# Fitting a minibinder to a DUF721 domain-containing protein

The binder covers a mostly helical surface of a DUF721 domain-containing protein from Aureispira, where hydrophobic side chains lie among polar and charged ones. All structures and binding outcomes here are computational estimates, and none has been measured.

Target sequence: MGFDIERENKKLRYRRTNDAPVGSVILRMLKAYGIEDKYFEARAKQLWHETMGPTISGYTQNIYVKNRKLYITISSASLRQEISYSKEKIRTFINEGIGQDFIKAVMIW

Starting 85-residue binder: SLSGVSSKSLADMAELLIRIALRMAREALEKRRRGGDISPEERAEQVRSARDQIENIRRQGKALSENPEIVAKVREAMRELAELD

Computed backbone of the complex, before any changes:
Amino acid sequence: MGFDIERENKKLRYRRTNDAPVGSVILRMLKAYGIEDKYFEARAKQLWHETMGPTISGYTQNIYVKNRKLYITISSASLRQEISYSKEKIRTFINEGIGQDFIKAVMIW
Amino acid sequence: SLSGVSSKSLADMAELLIRIALRMAREALEKRRRGGDISPEERAEQVRSARDQIENIRRQGKALSENPEIVAKVREAMRELAELD
């Protein structure tokens, strides 16, 4: 499909006339197209890999979002344990990085 | 982009990364002490990788490089890595 999230975001920002937050218009559009989870999943995945570095990225088997929960699967038991102690901090960090309070829970498997 | 991330959240993630780096280095040492499969070269690489990850935390921004608690934690972590090596 030829849908371009970044191009659509720019169009929405140009159409804003004087007082609506750009984020609220974009959020409505994402919901209307049924791609909200996939959009924020991509943002969260990028942020995770950029922040955690190559070693932890190598142990990260999968990252996905479903029903506003961020699932992160980790192949190392000791790494999984350390990350599990910081789930709320990770949730807050990811939400701040994506600019929306979208992720309601982080699940470490 | 990290432009929306608070100084507190950056510090929290830095502490998590330091804990992980130290945990992985300690496990490499523990495997060698038990006669495990890890070679001296692989252990040295794991310690080096942990050191590099900790150094990169400070380079990610002024909020971390000027945070005295993070600077102190980095210094302590580097000391521990040197003792493991």

Every substitution is in the binder. Each mutant is built on the best design so far and compared with it, and its substitutions carry forward only if it comes out ahead.

## V5H + L16W

Loop residue V5 touches target F93 and E96, while L16 in helix 1 meets target S86 and I90. Do aromatic rings help?

Prediction: The mutant comes out level. H5 hydrogen-bonds to the target backbone and W16 also reaches target M52, I83 and K89, but lost contacts, including a hydrogen bond to target E96, may offset this.

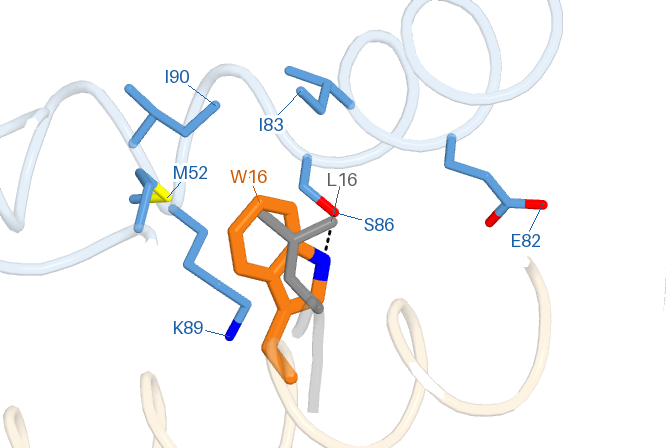
L16W, old side chain gray and new orange, with target M52, E82, I83, S86, K89 and I90 in blue. Throughout, dashed lines are the polar contacts of just the one model drawn; a bond that most other predictions lack is treated as absent in the text.

## R19K + S49E

R19 in helix 1 salt-bridges target E82 and hydrogen-bonds to target S86; S49 in helix 2 hydrogen-bonds to target T55. Can lysine and glutamate substitute?

Prediction: Little changes. K19 still touches target E82, but those bonds disappear, suggesting they are dispensable.

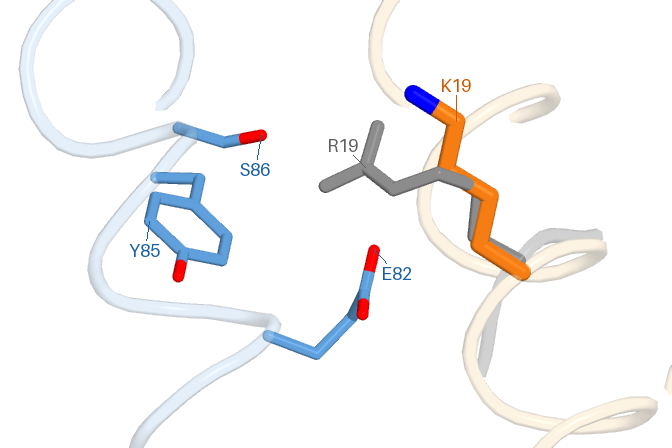
R19K beside target E82, Y85 and S86.

## G4T + V5A + M13L

In the loop, G4 grazes target E96 and V5 meets target F93 and E96; M13 in helix 1 rests against target I90 and F93. What does reshaping them do?

Prediction: This mutant falls behind. A5 loses target F93, and L13 trades target I90 for M52, so poorer hydrophobic packing is a plausible cause.

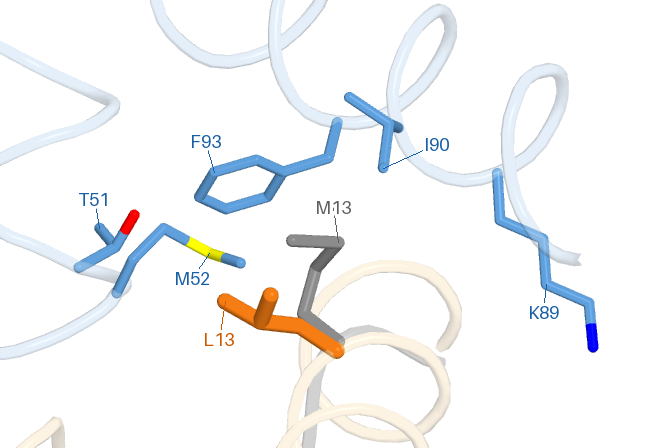
M13L near target M52, I90 and F93.

## V5I + M24K

V5 lies against target F93 and E96, and M24 in helix 1 against target T55 and Y59. How do added bulk and charge fare?

Prediction: It is roughly a tie. I5 adds target G97 and K24 lies along target Y59 and L79, while binder L2 leaves target F93, perhaps an even exchange.

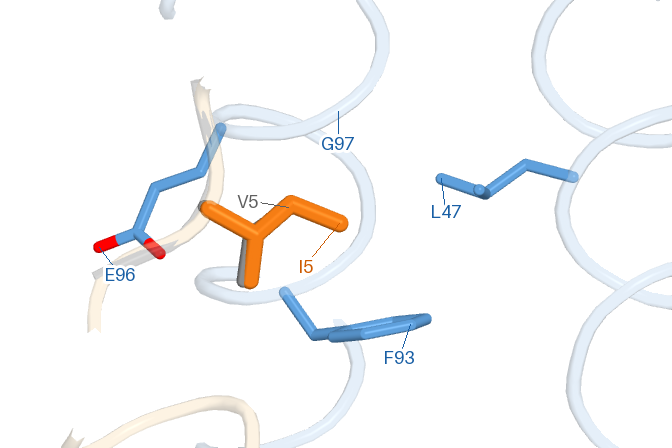
V5I with target L47, F93, E96 and G97.

## M13Q + M24D

M13 covers target I90 and F93, and M24 touches target T55 and Y59. Can polar side chains replace both methionines?

Prediction: The mutant comes out far behind, and its placement on the target is too uncertain to read contacts. Burying an amide or a charge where methionine sat is probably costly.

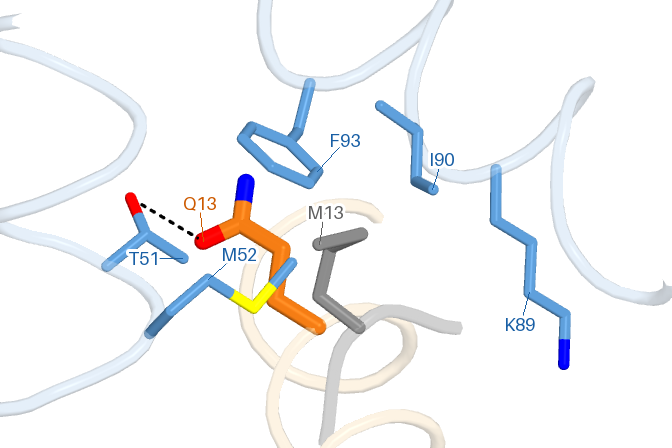
M13Q with target M52, I90 and F93.

## V5L + L17Y + R23N

V5 touches target F93 and E96. In helix 1, L17 meets target M52, and R23 bonds to target Q81 and E82. What follows from replacing all three?

Prediction: The design lands behind. L5 keeps its partners and Y17 adds target I56, but the short, neutral N23 hardly reaches target E82, which may explain the setback.

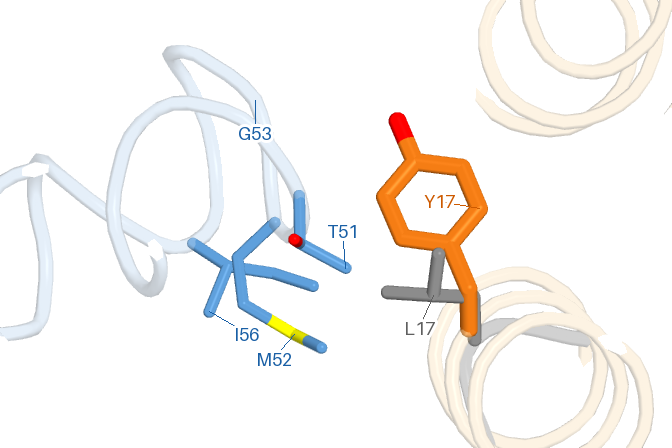
L17Y near target T51, M52, G53 and I56.

## L10Y + R23A

L10 in helix 1 skims target F93, and R23 salt-bridges target E82. How do tyrosine and alanine compare?

Prediction: They come out behind. Y10 finds no lasting partner and A23 only grazes target E82, again suggesting that this contact matters.

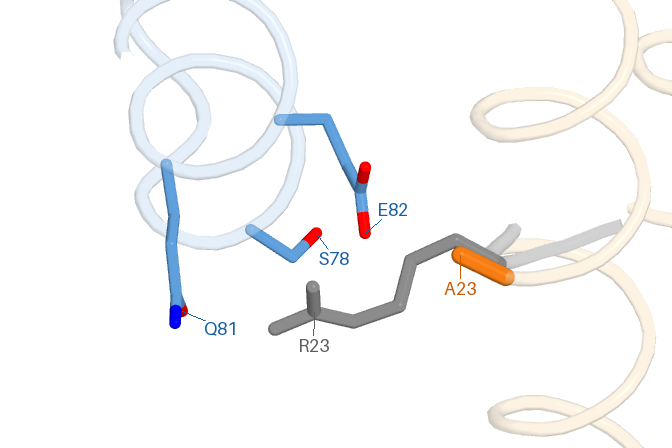
R23A beside target S78, Q81 and E82.

## L17N + R58M

L17 rests on target M52, while R58 in helix 2 has no regular target contact. What if the first turns polar and the second nonpolar?

Prediction: The mutant comes out ahead, and both substitutions are kept. N17 still touches target M52 and hydrogen-bonds to the backbone of target T51, while M58 stays off the interface. An amide may suit this exposed backbone, though either substitution could be responsible.

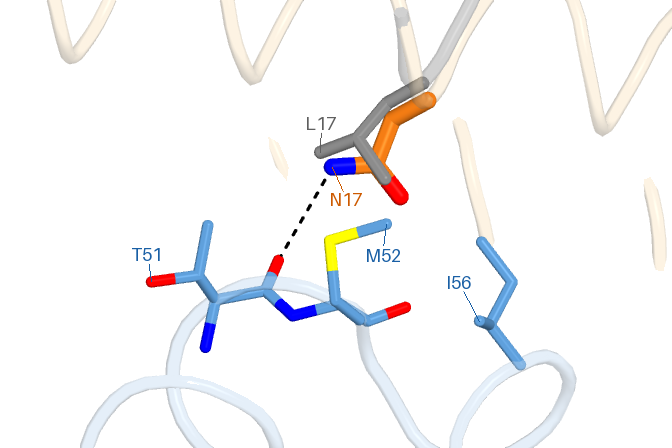
L17N near target T51, M52 and I56.

## R23N + E27M

R23 bonds to target S78, Q81 and E82, and E27, one turn along, hydrogen-bonds to target S78. Are their charges needed?

Prediction: The result is about even. M27 leans on target S78, and this time N23 hydrogen-bonds to target E82, possibly standing in for the salt bridge.

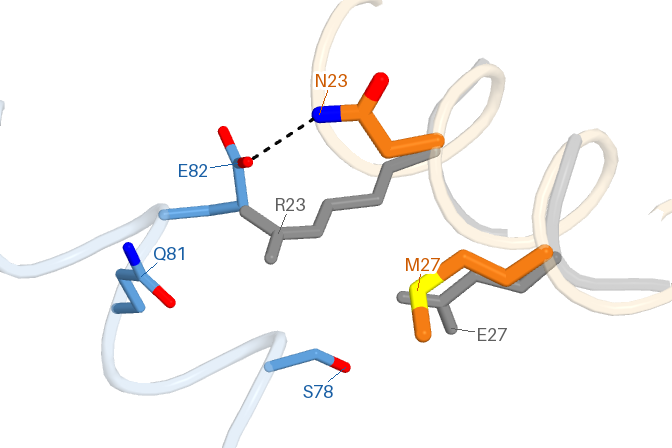
R23N + E27M with target S78, Q81 and E82.

## S1E + R19P

The backbone of terminal S1 hydrogen-bonds to target E50, and R19 engages target E82 and S86. What do glutamate and proline do here?

Prediction: This pair finishes behind. E1 keeps the backbone bond, but P19 loses both partners. Proline also lacks a backbone NH and probably disturbs helix 1.

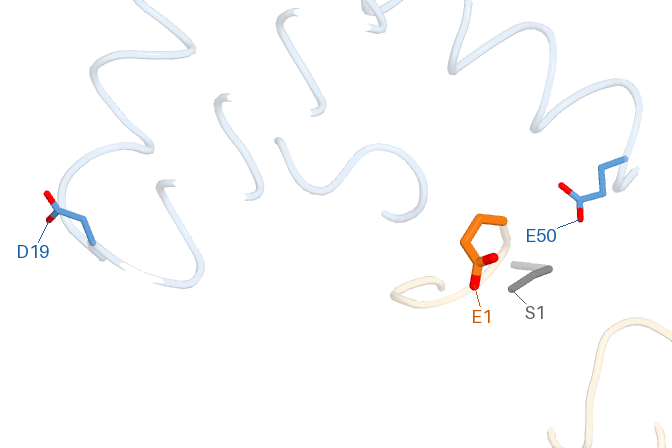
S1E with target D19 and E50.

## L2Q + D12G + R23N

Loop residue L2 touches target E50 and F93, D12 in helix 1 meets target K89, and R23 pairs with target E82. Does changing them matter?

Prediction: Neither design leads. G12 nearly loses target K89, but hydrogen bonds from Q2 to target T51 and N23 to target E82 may compensate.

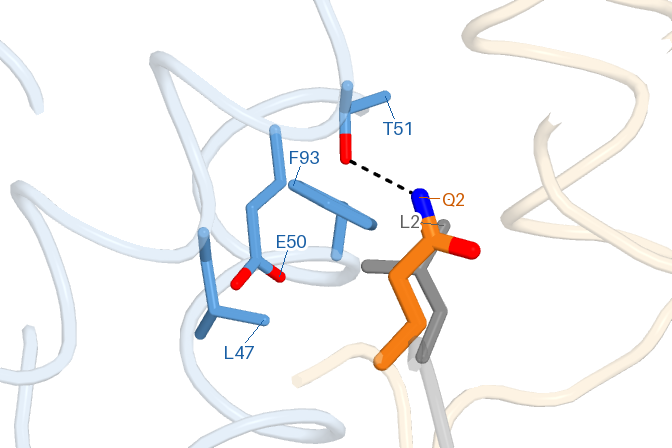
L2Q near target L47, E50, T51 and F93.

## V5P + N17I + Q53F

V5 touches target F93 and E96, while N17 and helix 2 residue Q53 hydrogen-bond to the target backbone at T51 and M52, respectively. Would nonpolar replacements suit?

Prediction: The mutant drops far behind. All three still touch the target, but the I17 and F53 side chains cannot hydrogen-bond, possibly leaving target backbone groups covered and unpartnered. Proline may also strain the loop.

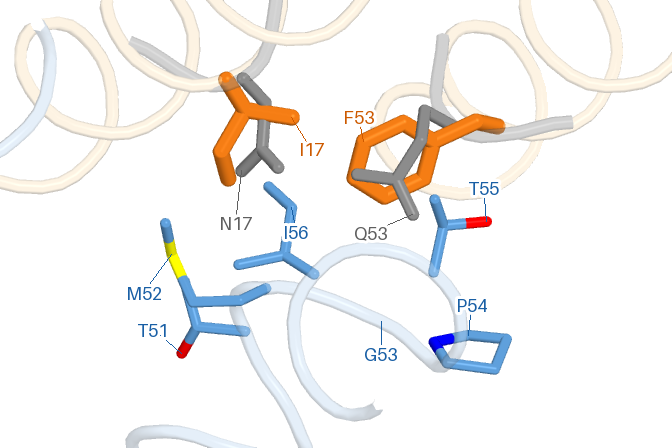
N17I + Q53F around target T51, M52, T55 and I56.

## G4K + D12Q

G4 brushes target E96, and D12 touches target K89. How does a more positive binder fare?

Prediction: It draws level. Q12 preserves its contact, and K4 sits near the like charge of target R43, apparently at little net cost.

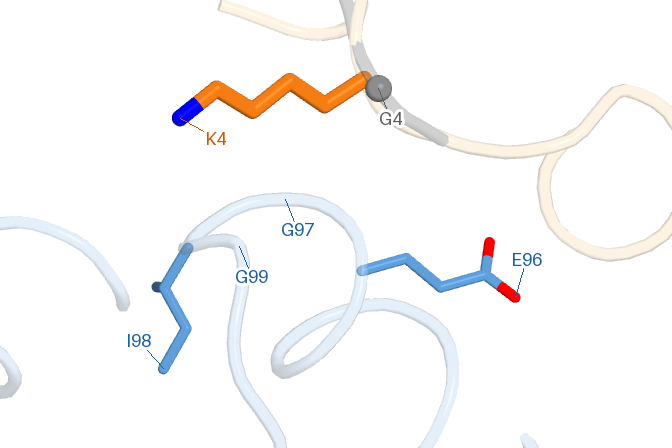
G4K beside target E96, G97, I98 and G99.

## I20L + A25G

In helix 1, I20 nestles among target I56, L79, E82 and I83, whereas A25 has no stable target partner. What comes of moving one methyl group and removing another?

Prediction: The mutant pulls ahead, becoming the best design so far. L20 keeps the same partners, while binder L16 gains target I83 and binder R23 gains target L79. Leucine may seat the helix better, though its effect cannot be separated from glycine's.

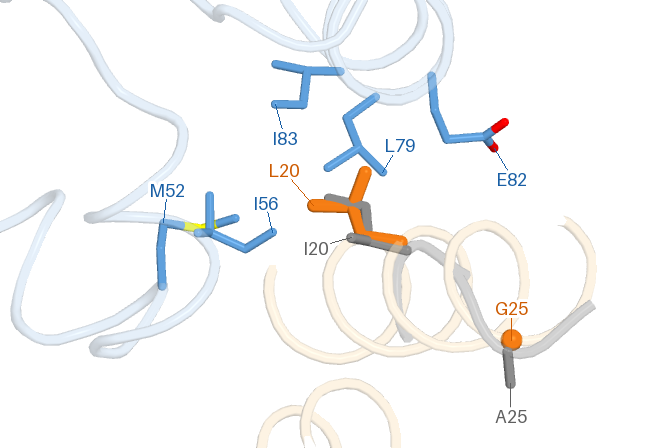
I20L + A25G with target M52, I56, L79, E82 and I83.

## S9A + R43L + D85L

S9 in helix 1 touches target F93 and hydrogen-bonds to target E96; R43 in helix 2 and terminal D85 lie outside the interface. What if all become nonpolar?

Prediction: The combination comes out ahead and carries forward. A9 keeps target F93, and binder N56 gains hydrogen bonds to the target backbone at E50 and T51 as binder S1 and N17 lose their backbone bonds there. Alanine may steady helix 1, but the credit cannot be assigned.

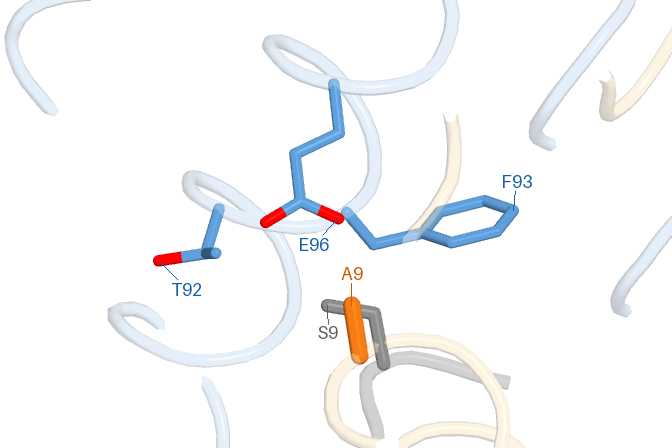
S9A near target T92, F93 and E96.

## L10I + I57G

L10 only grazes target F93, as I57 in helix 2 does target T51. How much do these side chains count?

Prediction: The design ends up far behind. Neither replacement holds a target contact, and binder N56 loses its bond to target E50 while binder N17 regains target T51. These shifts hardly explain the drop; glycine may weaken the helix or the binder's core.

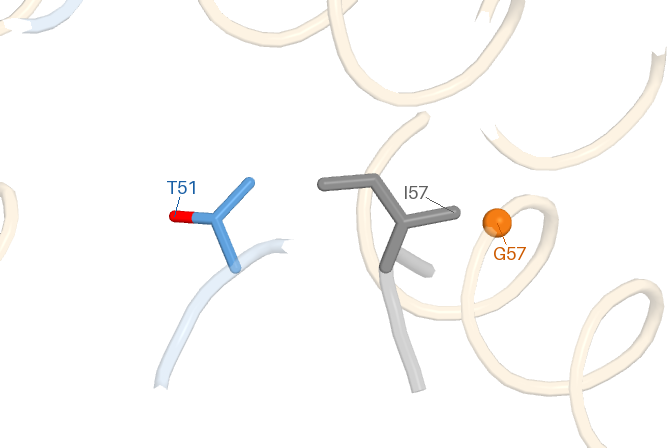
I57G beside target T51.

## M58A + R59K

Neither M58 nor R59, both in helix 2, consistently touches the target. Does shortening them register?

Prediction: The mutant comes out behind. Both positions remain off the interface, yet binder N56 loses its bonds to the target backbone, even as binder N17 regains its own. Helix 2 may have shifted.

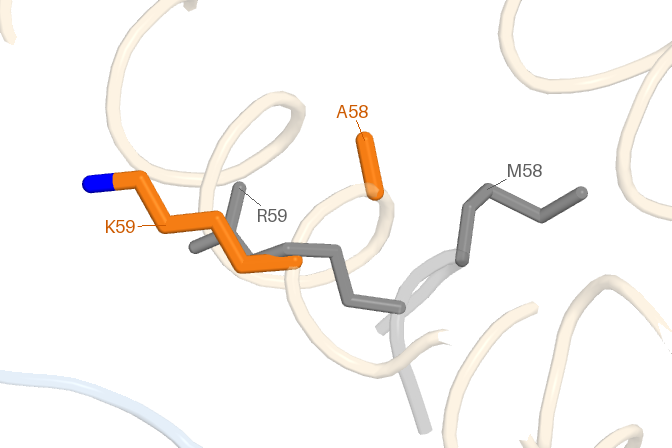
M58A + R59K, with no target residue close enough to draw.

## What the predictions favor

The best design overall carries S9A + L17N + I20L + A25G + R43L + R58M + D85L. It comes out far ahead of the start in the prediction, with a confidently modelled interface.

Final sequence: SLSGVSSKALADMAELNIRLALRMGREALEKRRRGGDISPEELAEQVRSARDQIENIMRQGKALSENPEIVAKVREAMRELAELL

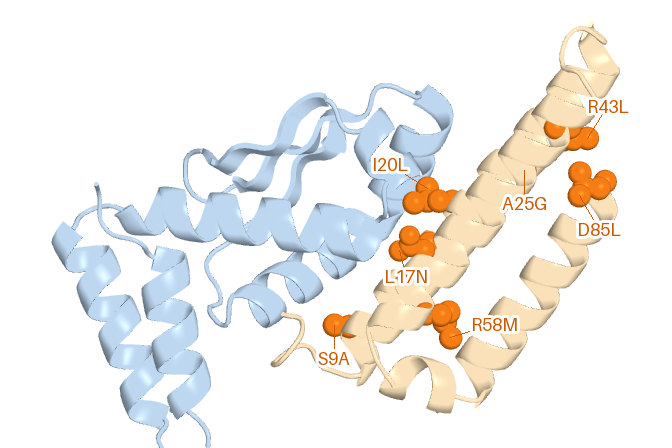
The final complex, target pale blue and binder pale orange, with substituted side chains as orange spheres.

The predictions favor a hydrophobic stripe along helix 1. Binder A9 and M13, helped by loop residues L2 and V5, cover target F93, while binder L16, L20 and M24 span target M52, I56, L79, I83 and I90.

Around that stripe, they favor polar side chains. Binder R19 and R23 pair with target E82, although lysine at 19 or asparagine at 23 is tolerated in mutants where it still reaches that glutamate. Binder Q53, N56 and Q60 offer amides to the target backbone from E50 to M52, with binder N17 alongside.

Because substitutions come in groups, the cautions are inferences. The predictions favor avoiding polar replacements at binder positions 13 and 24 together, nonpolar ones at 17 and 53 together, proline at 19, glycine at 57, and any side chain at 23 that loses its hold on target E82.